Shaping an antibody Fv against a bacterial branching enzyme

The target is a bacterial 1,4-alpha-glucan branching enzyme, possibly just one domain of it. The site spans several strands and their neighboring loops, mixing charged and hydrophobic side chains.

Target sequence: MRMSSAETTTDHKKIKEWVEARGGTPTKVKGTGDSDEEGILRIDFGEPEDSLEPISWDAFFSVFEESRLAFLHQDKTGDGSTSRFFKFVKRDGQG

Starting Fv: VH: EVQLVQSGAEVKKPGASVKVSCKASGYTFTDKYIYWVRQAPGQGLEWIGEIDPNNGGTNFNEKFKSRATLTVDTSTSTAYLELSSLRSEDTAVYYCARENVEIYWGQGTLVTVSS VL: DIQMTQSPSSLSASVGDRVTITCKASQNVLYELAWFQQKPGKAPKGLIYSAKVLKSGVPSRFSGSGSGTDFTLTISSLQPEDFATYYCQQLDDYPFTFGQGTKVEIK

A model of the two together, with the target as the first chain:
């Protein structure tokens, strides 16, 4: 897949701004992160899903850093509209 | 309760187009993406593409990009898939699904393409 | 495209058996993996999301595990209603590809 319209960042402010501009809120999947501290992070756009637990940005970024993640985000879709696509990737020495 | 209800079965000739509808209920329609999948008889599942009902933005499997059009009508909470230049290998059950994390499926729409 | 390979393609089992189905991704998809059950003539039904989280209303005999590239769906004690085809789907990157399916049949 071509990722020419996407970029990867670990900058917390940039991630927060990207997400909030699209109406997203930081969450984790309920039932994860209990015993091994490995919460599964998600972003919830719109009204919260029952399976997702809202968390603070501080808690979100704590897990993000602990899991050594990076944030890959697409700003626009293939037709030029604002995209809400993102994914977490591992920092394979890239930052 | 989240429900996705699709339009009825279609029979088409090669070269025609088909438009399948998917009416959503039980949630705020613009909050979540709708994606489309097809399943040819006796075969697995093939992802076609998705649409953000909030702004109409789309992402496609490249295989379908030239022939598939995804749209929404927010006033009726309905998503549409249009597939043009139909061929016999497009015969399949077409499903809509709502993401994200929990995925809800429509009941499917059989599209038969025969000469 | 991310290729999703399920194993086995089919299996025969008896009521009460423990069934294990695996799904292998061609690249790391973290926890972005869902499992679905499909019975003939019906739409797929969600079972597991985020690799290991049971969807509400799904019986506890279903469980999911794994992350990255290797994922497992387990049915701890197979019931008559579990004879179906099972699919994994990665939701990490476009296109959101499925495994080829695993058909679970009565022995």

Numbering runs sequentially along each chain; residues labeled VH or VL belong to the antibody, and unlabeled ones to the target. All structures and binding effects here are predictions from computer models, not measurements.

Round 1. VL V53, in CDR-L2, rests against target V29 and is swapped for isoleucine (V53I). The prediction is essentially unchanged. The longer side chain keeps V29 and also reaches T32, without evident benefit, so valine stays.

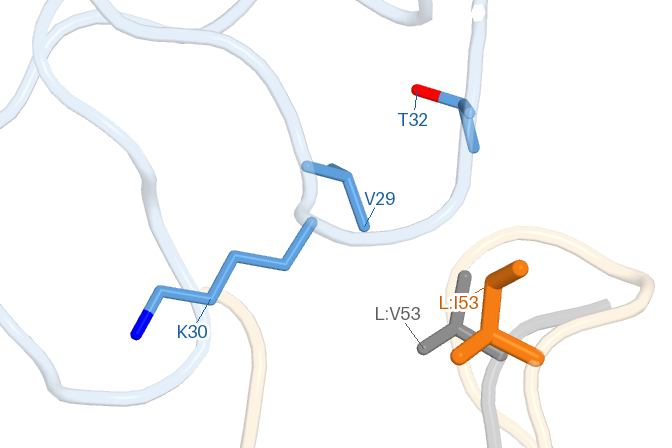
VL V53I near target V29, K30 and T32, with the old side chain gray, the new one orange and target residues blue. Each close-up shows one of several predicted models, with close polar atoms joined by dashes; the description keeps to bonds found in a majority of the models.

Round 2. Two swaps come together, VL N28Y in CDR-L1 and VL F96Y in CDR-L3. The asparagine grazes K90, and the phenylalanine has no lasting target contact. The modelled interaction gets stronger, and both are kept. VL Y28 lies against K90, Q94 and G95, while VL Y96 brushes F85. Nearby, VL L30 gains L69 and VL Y31 hydrogen-bonds to the L41 backbone. Broader packing may explain the gain, but neither swap can be credited alone.

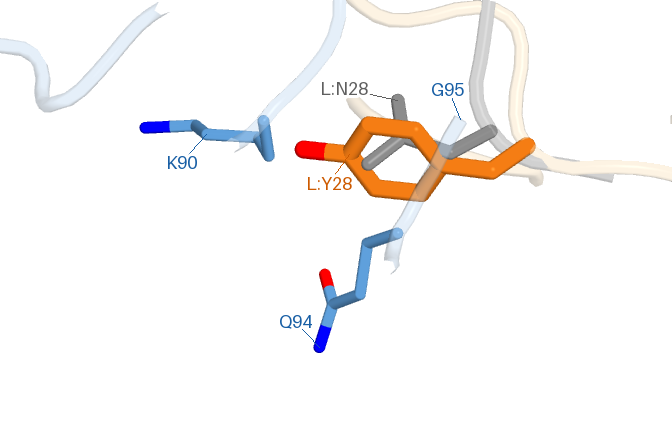
VL N28Y with target K90, Q94 and G95.

Round 3. VH Y33E replaces a CDR-H1 tyrosine that leans on R84 and hydrogen-bonds to its backbone. The variant scores level with the best design so far and is set aside. Glutamate finds no steady partner despite the nearby arginine. VH N54 now touches R84, perhaps offsetting the loss.

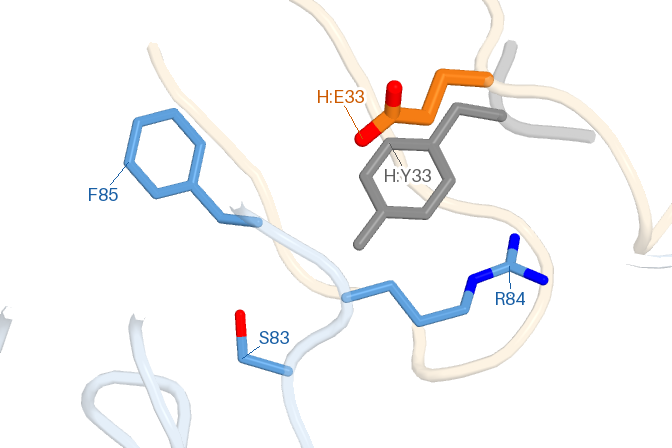
VH Y33E beside target S83, R84 and F85.

Round 4. VH Y33Q removes the same contacts with R84, while VL E32D shortens a CDR-L1 acid that forms a salt bridge with R42. Predicted binding holds steady, and neither swap is kept. Aspartate preserves the bridge and glutamine only skims R84, again suggesting that the tyrosine's contacts are dispensable.

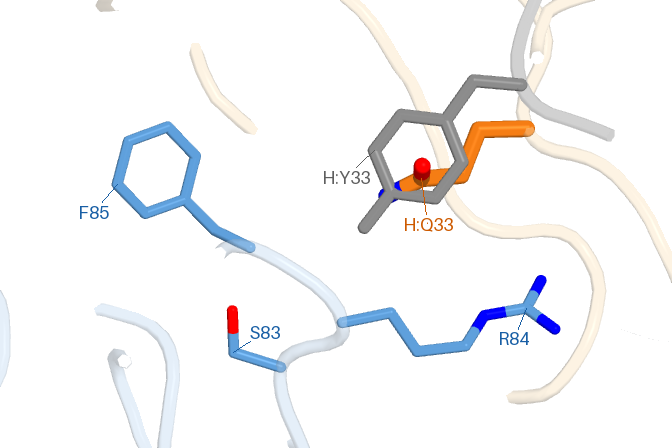
VH Y33Q beside target S83, R84 and F85.

Round 5. VH K32Y is paired with VL Y31L, both in CDR-H1 and CDR-L1 respectively. The lysine forms salt bridges with D44 and E49 and hydrogen-bonds to the F45 and E47 backbones; the tyrosine touches I40 and the L41 backbone. The pair comes out far behind in the prediction and is dropped. No reliable pose emerges, so the contacts cannot show how the loss divides between them.

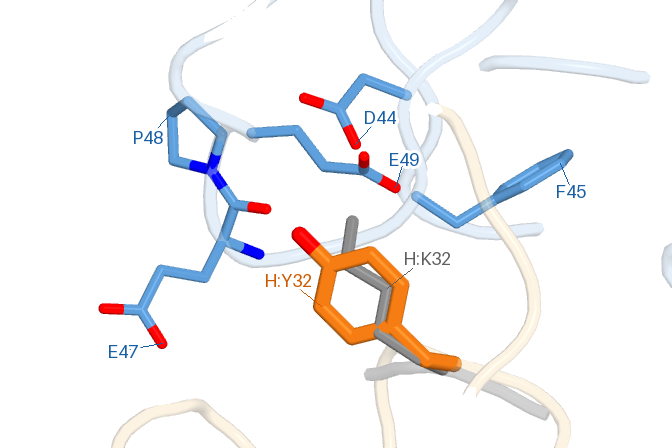
VH K32Y laid onto the earlier design's pose, among target D44, F45, E47 and E49.

Round 6. VH K32Y is now tried alone, replacing the lysine between D44 and E49. This swap is predicted to diminish binding, so lysine stays. Tyrosine hydrogen-bonds to D44 and the E47 backbone, but both salt bridges disappear, suggesting that this acidic loop prefers a positive charge. The larger drop in round 5 implies that VL Y31L adds harm, at least in that combination.

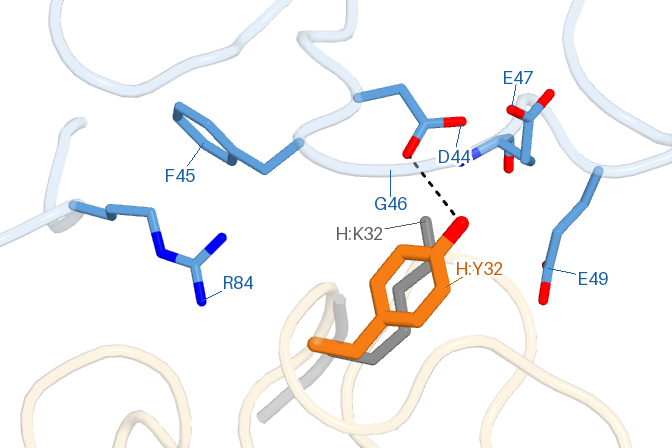
VH K32Y with target D44, F45, E47 and E49.

Round 7. VL Y31M changes the tyrosine at I40 and L41, and VL Y94F removes the hydroxyl from a CDR-L3 ring lying on F85. The prediction hardly moves, and both tyrosines remain. Methionine still covers I40 but loses the L41 hydrogen bond, and phenylalanine still meets F85. Retained hydrophobic contact may be enough here, although round 5 cautions against assuming that any hydrophobic residue will do.

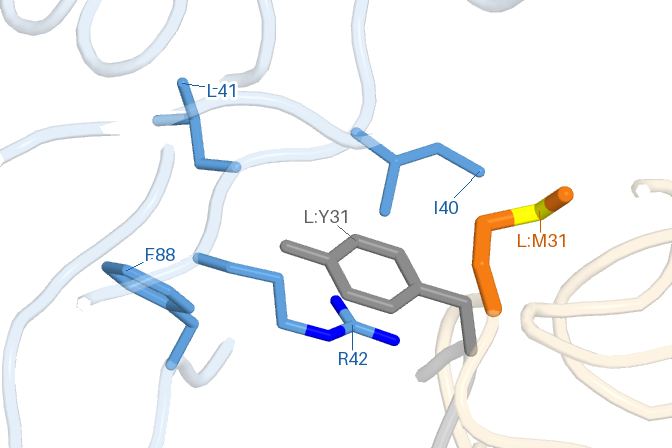
VL Y31M near target I40, L41, R42 and F88.

Round 8. VH T30, in CDR-H1, hydrogen-bonds to R84 through its own backbone and becomes histidine (T30H). The two designs tie in the prediction, so threonine stays. The bond survives, as one would expect of a contact that does not use the side chain.

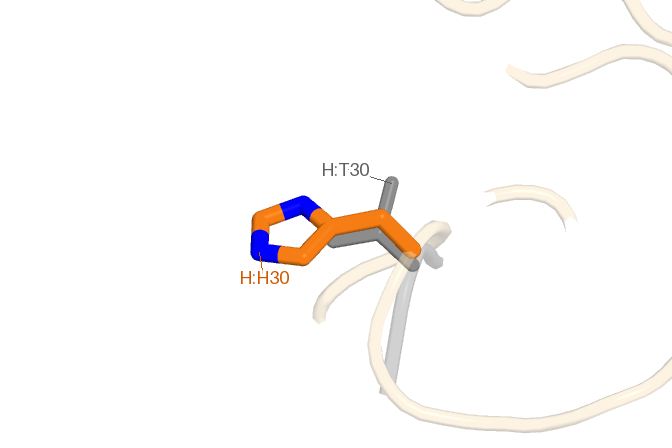
VH T30H, with no target residue close enough to be drawn.

Round 9. VH D52K reverses the charge of a CDR-H2 aspartate that forms a salt bridge with R84. The variant is expected to be a much weaker binder and is discarded. The model cannot place it with confidence. Losing the bridge and putting a positive charge beside arginine are the likely causes.

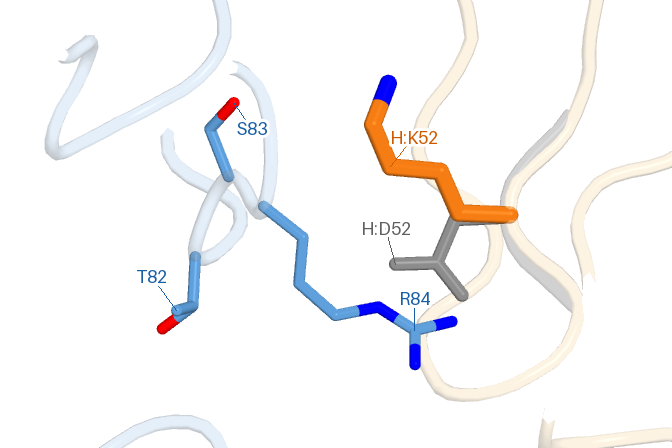
VH D52K laid onto the earlier design's pose, near target T82, S83 and R84.

Round 10. VH N100E alters a CDR-H3 asparagine that hydrogen-bonds to R42 and, through its backbone, to E49. The modelled interaction is about as strong as before, and the swap is not kept. Glutamate makes a salt bridge with R42, but VH D31 and VH K32 lose hydrogen bonds, which may cancel the benefit.

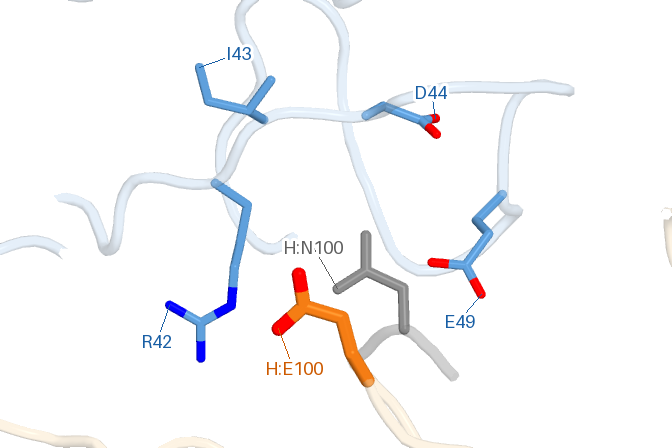
VH N100E with target R42, D44 and E49.

Round 11. VH T30V returns to the threonine whose backbone meets R84. It scores on a par with the best design so far, which stands. The backbone bond persists again, though neighboring hydrogen bonds drop away, so side-chain identity seems to matter little here.

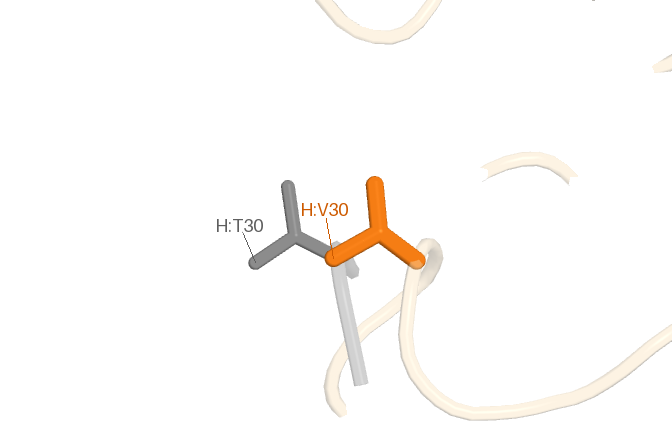
VH T30V, with no target residue near enough to appear.

Round 12. VH Y33W puts a larger ring in place of the tyrosine contacting R84. The swap is predicted to boost binding and is carried forward. Tryptophan touches R84 and F85 only lightly, while VH N54 gains R84, VL Y49 gains V29, and the VL D92 backbone bonds to K87. The ring may help the surrounding interface settle; its own sparse contacts do not explain the gain.

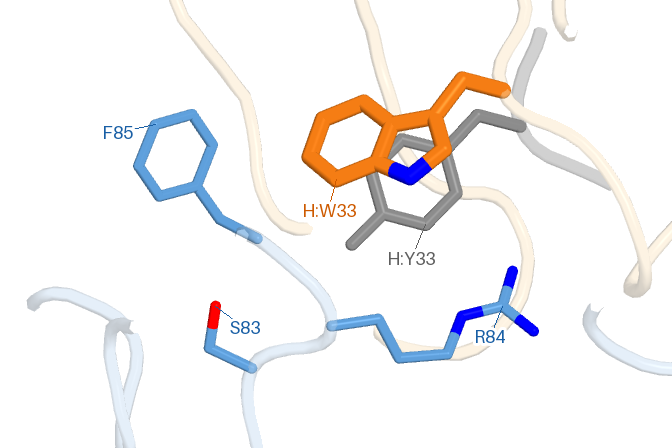
VH Y33W beside target S83, R84 and F85.

Round 13. VH D31E lengthens a CDR-H1 acid that sits against F45 and G46, bonds to the E47 backbone and, through its own backbone, to R84. The modelled interaction gets weaker, so aspartate stays. Glutamate keeps the E47 bond but loses F45 and R84, and now presses against E47. The longer side chain probably fits this acidic loop less well.

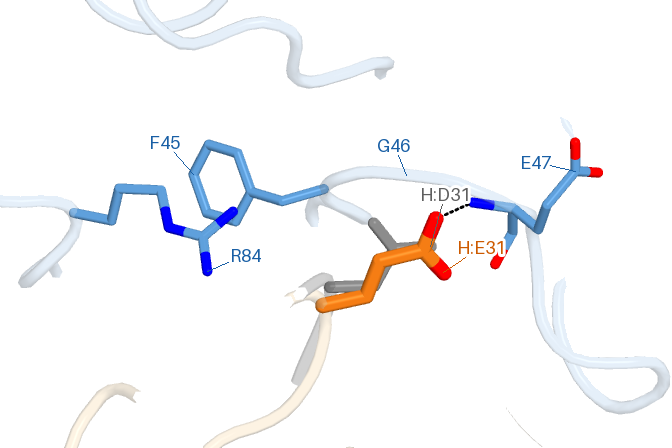
VH D31E with target F45, G46, E47 and R84.

Round 14. VL D92Q neutralizes a CDR-L3 aspartate that holds K87 by a salt bridge and a backbone hydrogen bond. The variant comes out ahead in the prediction and becomes the best design so far. Glutamine bonds to the F88 backbone, the VL L91 backbone takes up K87, VL D93 leaves K87 for M1, and VH N59 meets M3. These new contacts apparently outweigh the lost salt bridges.

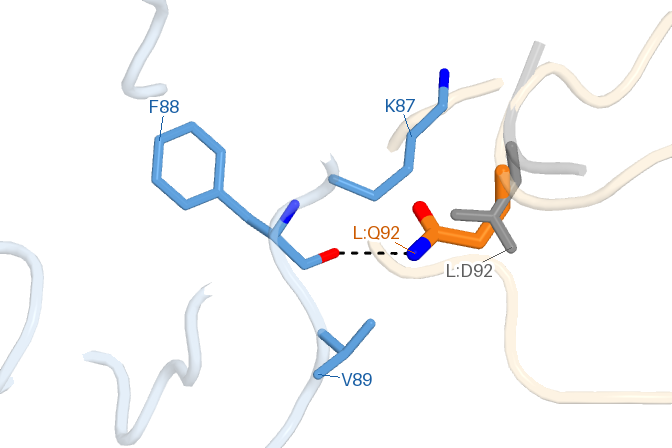
VL D92Q with target K87, F88 and V89.

Round 15. VH W33E replaces the tryptophan, which now rests on F85. In the prediction it scores below the best design so far, and tryptophan is retained. Glutamate again finds no stable contact, and VH N59 and VL D93 let go of M3 and M1. Since glutamate matched tyrosine earlier, the loss probably reflects an advantage particular to tryptophan.

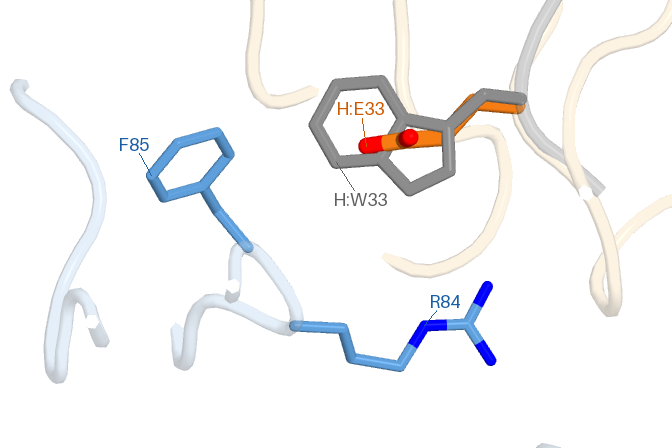
VH W33E near target R84 and F85.

Round 16. VH D52N keeps the shape of the aspartate paired with R84 but removes its charge. Predicted binding falls sharply, so aspartate stays. Asparagine makes only glancing contact with T82 and R84. Together with round 9, this points to the negative charge itself as the requirement.

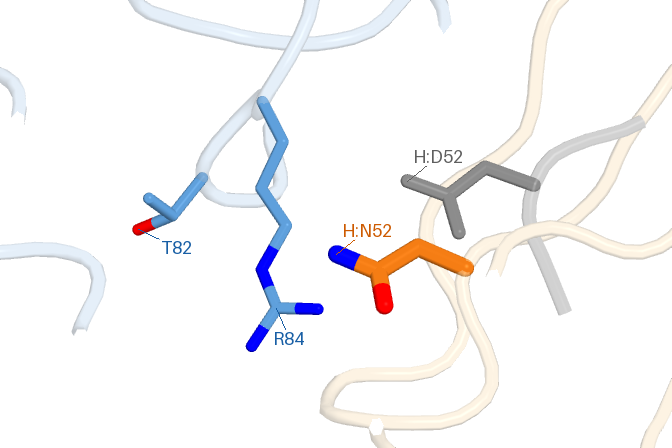
VH D52N with target T82 and R84.

The best design overall is the one from round 14, carrying VH Y33W and VL N28Y, D92Q and F96Y. It is expected to be a much stronger binder than the starting Fv, though its modelled interface is only moderately certain.

Final Fv: VH: EVQLVQSGAEVKKPGASVKVSCKASGYTFTDKWIYWVRQAPGQGLEWIGEIDPNNGGTNFNEKFKSRATLTVDTSTSTAYLELSSLRSEDTAVYYCARENVEIYWGQGTLVTVSS VL: DIQMTQSPSSLSASVGDRVTITCKASQYVLYELAWFQQKPGKAPKGLIYSAKVLKSGVPSRFSGSGSGTDFTLTISSLQPEDFATYYCQQLQDYPYTFGQGTKVEIK

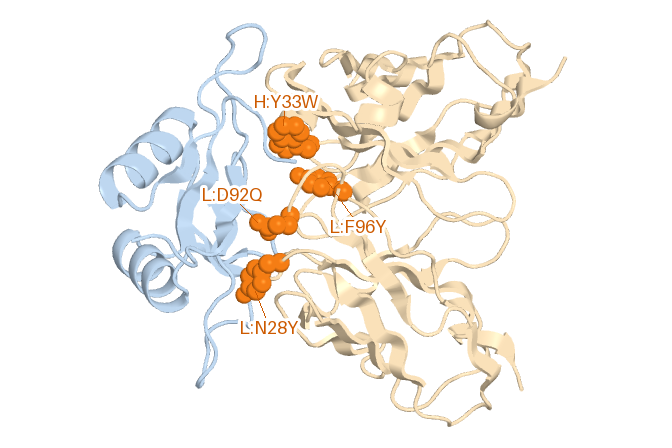
The final complex, with the target pale blue, the binder pale orange and side chains that differ from the start as orange spheres.

Against this target, the predictions favor two charged anchors: aspartate at VH 52 for R84, and lysine at VH 32 for D44 and E49. VH R98 with E49 and an acid at VL 32 with R42 add further pairs, though their charges are never removed here. The predictions also favor tryptophan at VH 33 by F85, the short aspartate at VH 31, neutral glutamine at VL 92 by the F88 backbone, and tyrosines at VL 28 and VL 96, tested only together, by K90 and K87. Hydrophobic packing on I40 and F85 from VL 31 and VL 94 persists, while VH 30 and VL 53 tolerate the swaps tried.

The changes to avoid, by these predictions, are neutralizing or reversing VH D52, replacing VH K32 with tyrosine (especially alongside VL Y31L), lengthening VH D31, and trading VH W33 for glutamate. Salt bridges need judging one at a time: the models depend heavily on the one to R84, gain nothing from a new one to R42, and improve with a swap that gives up those to K87.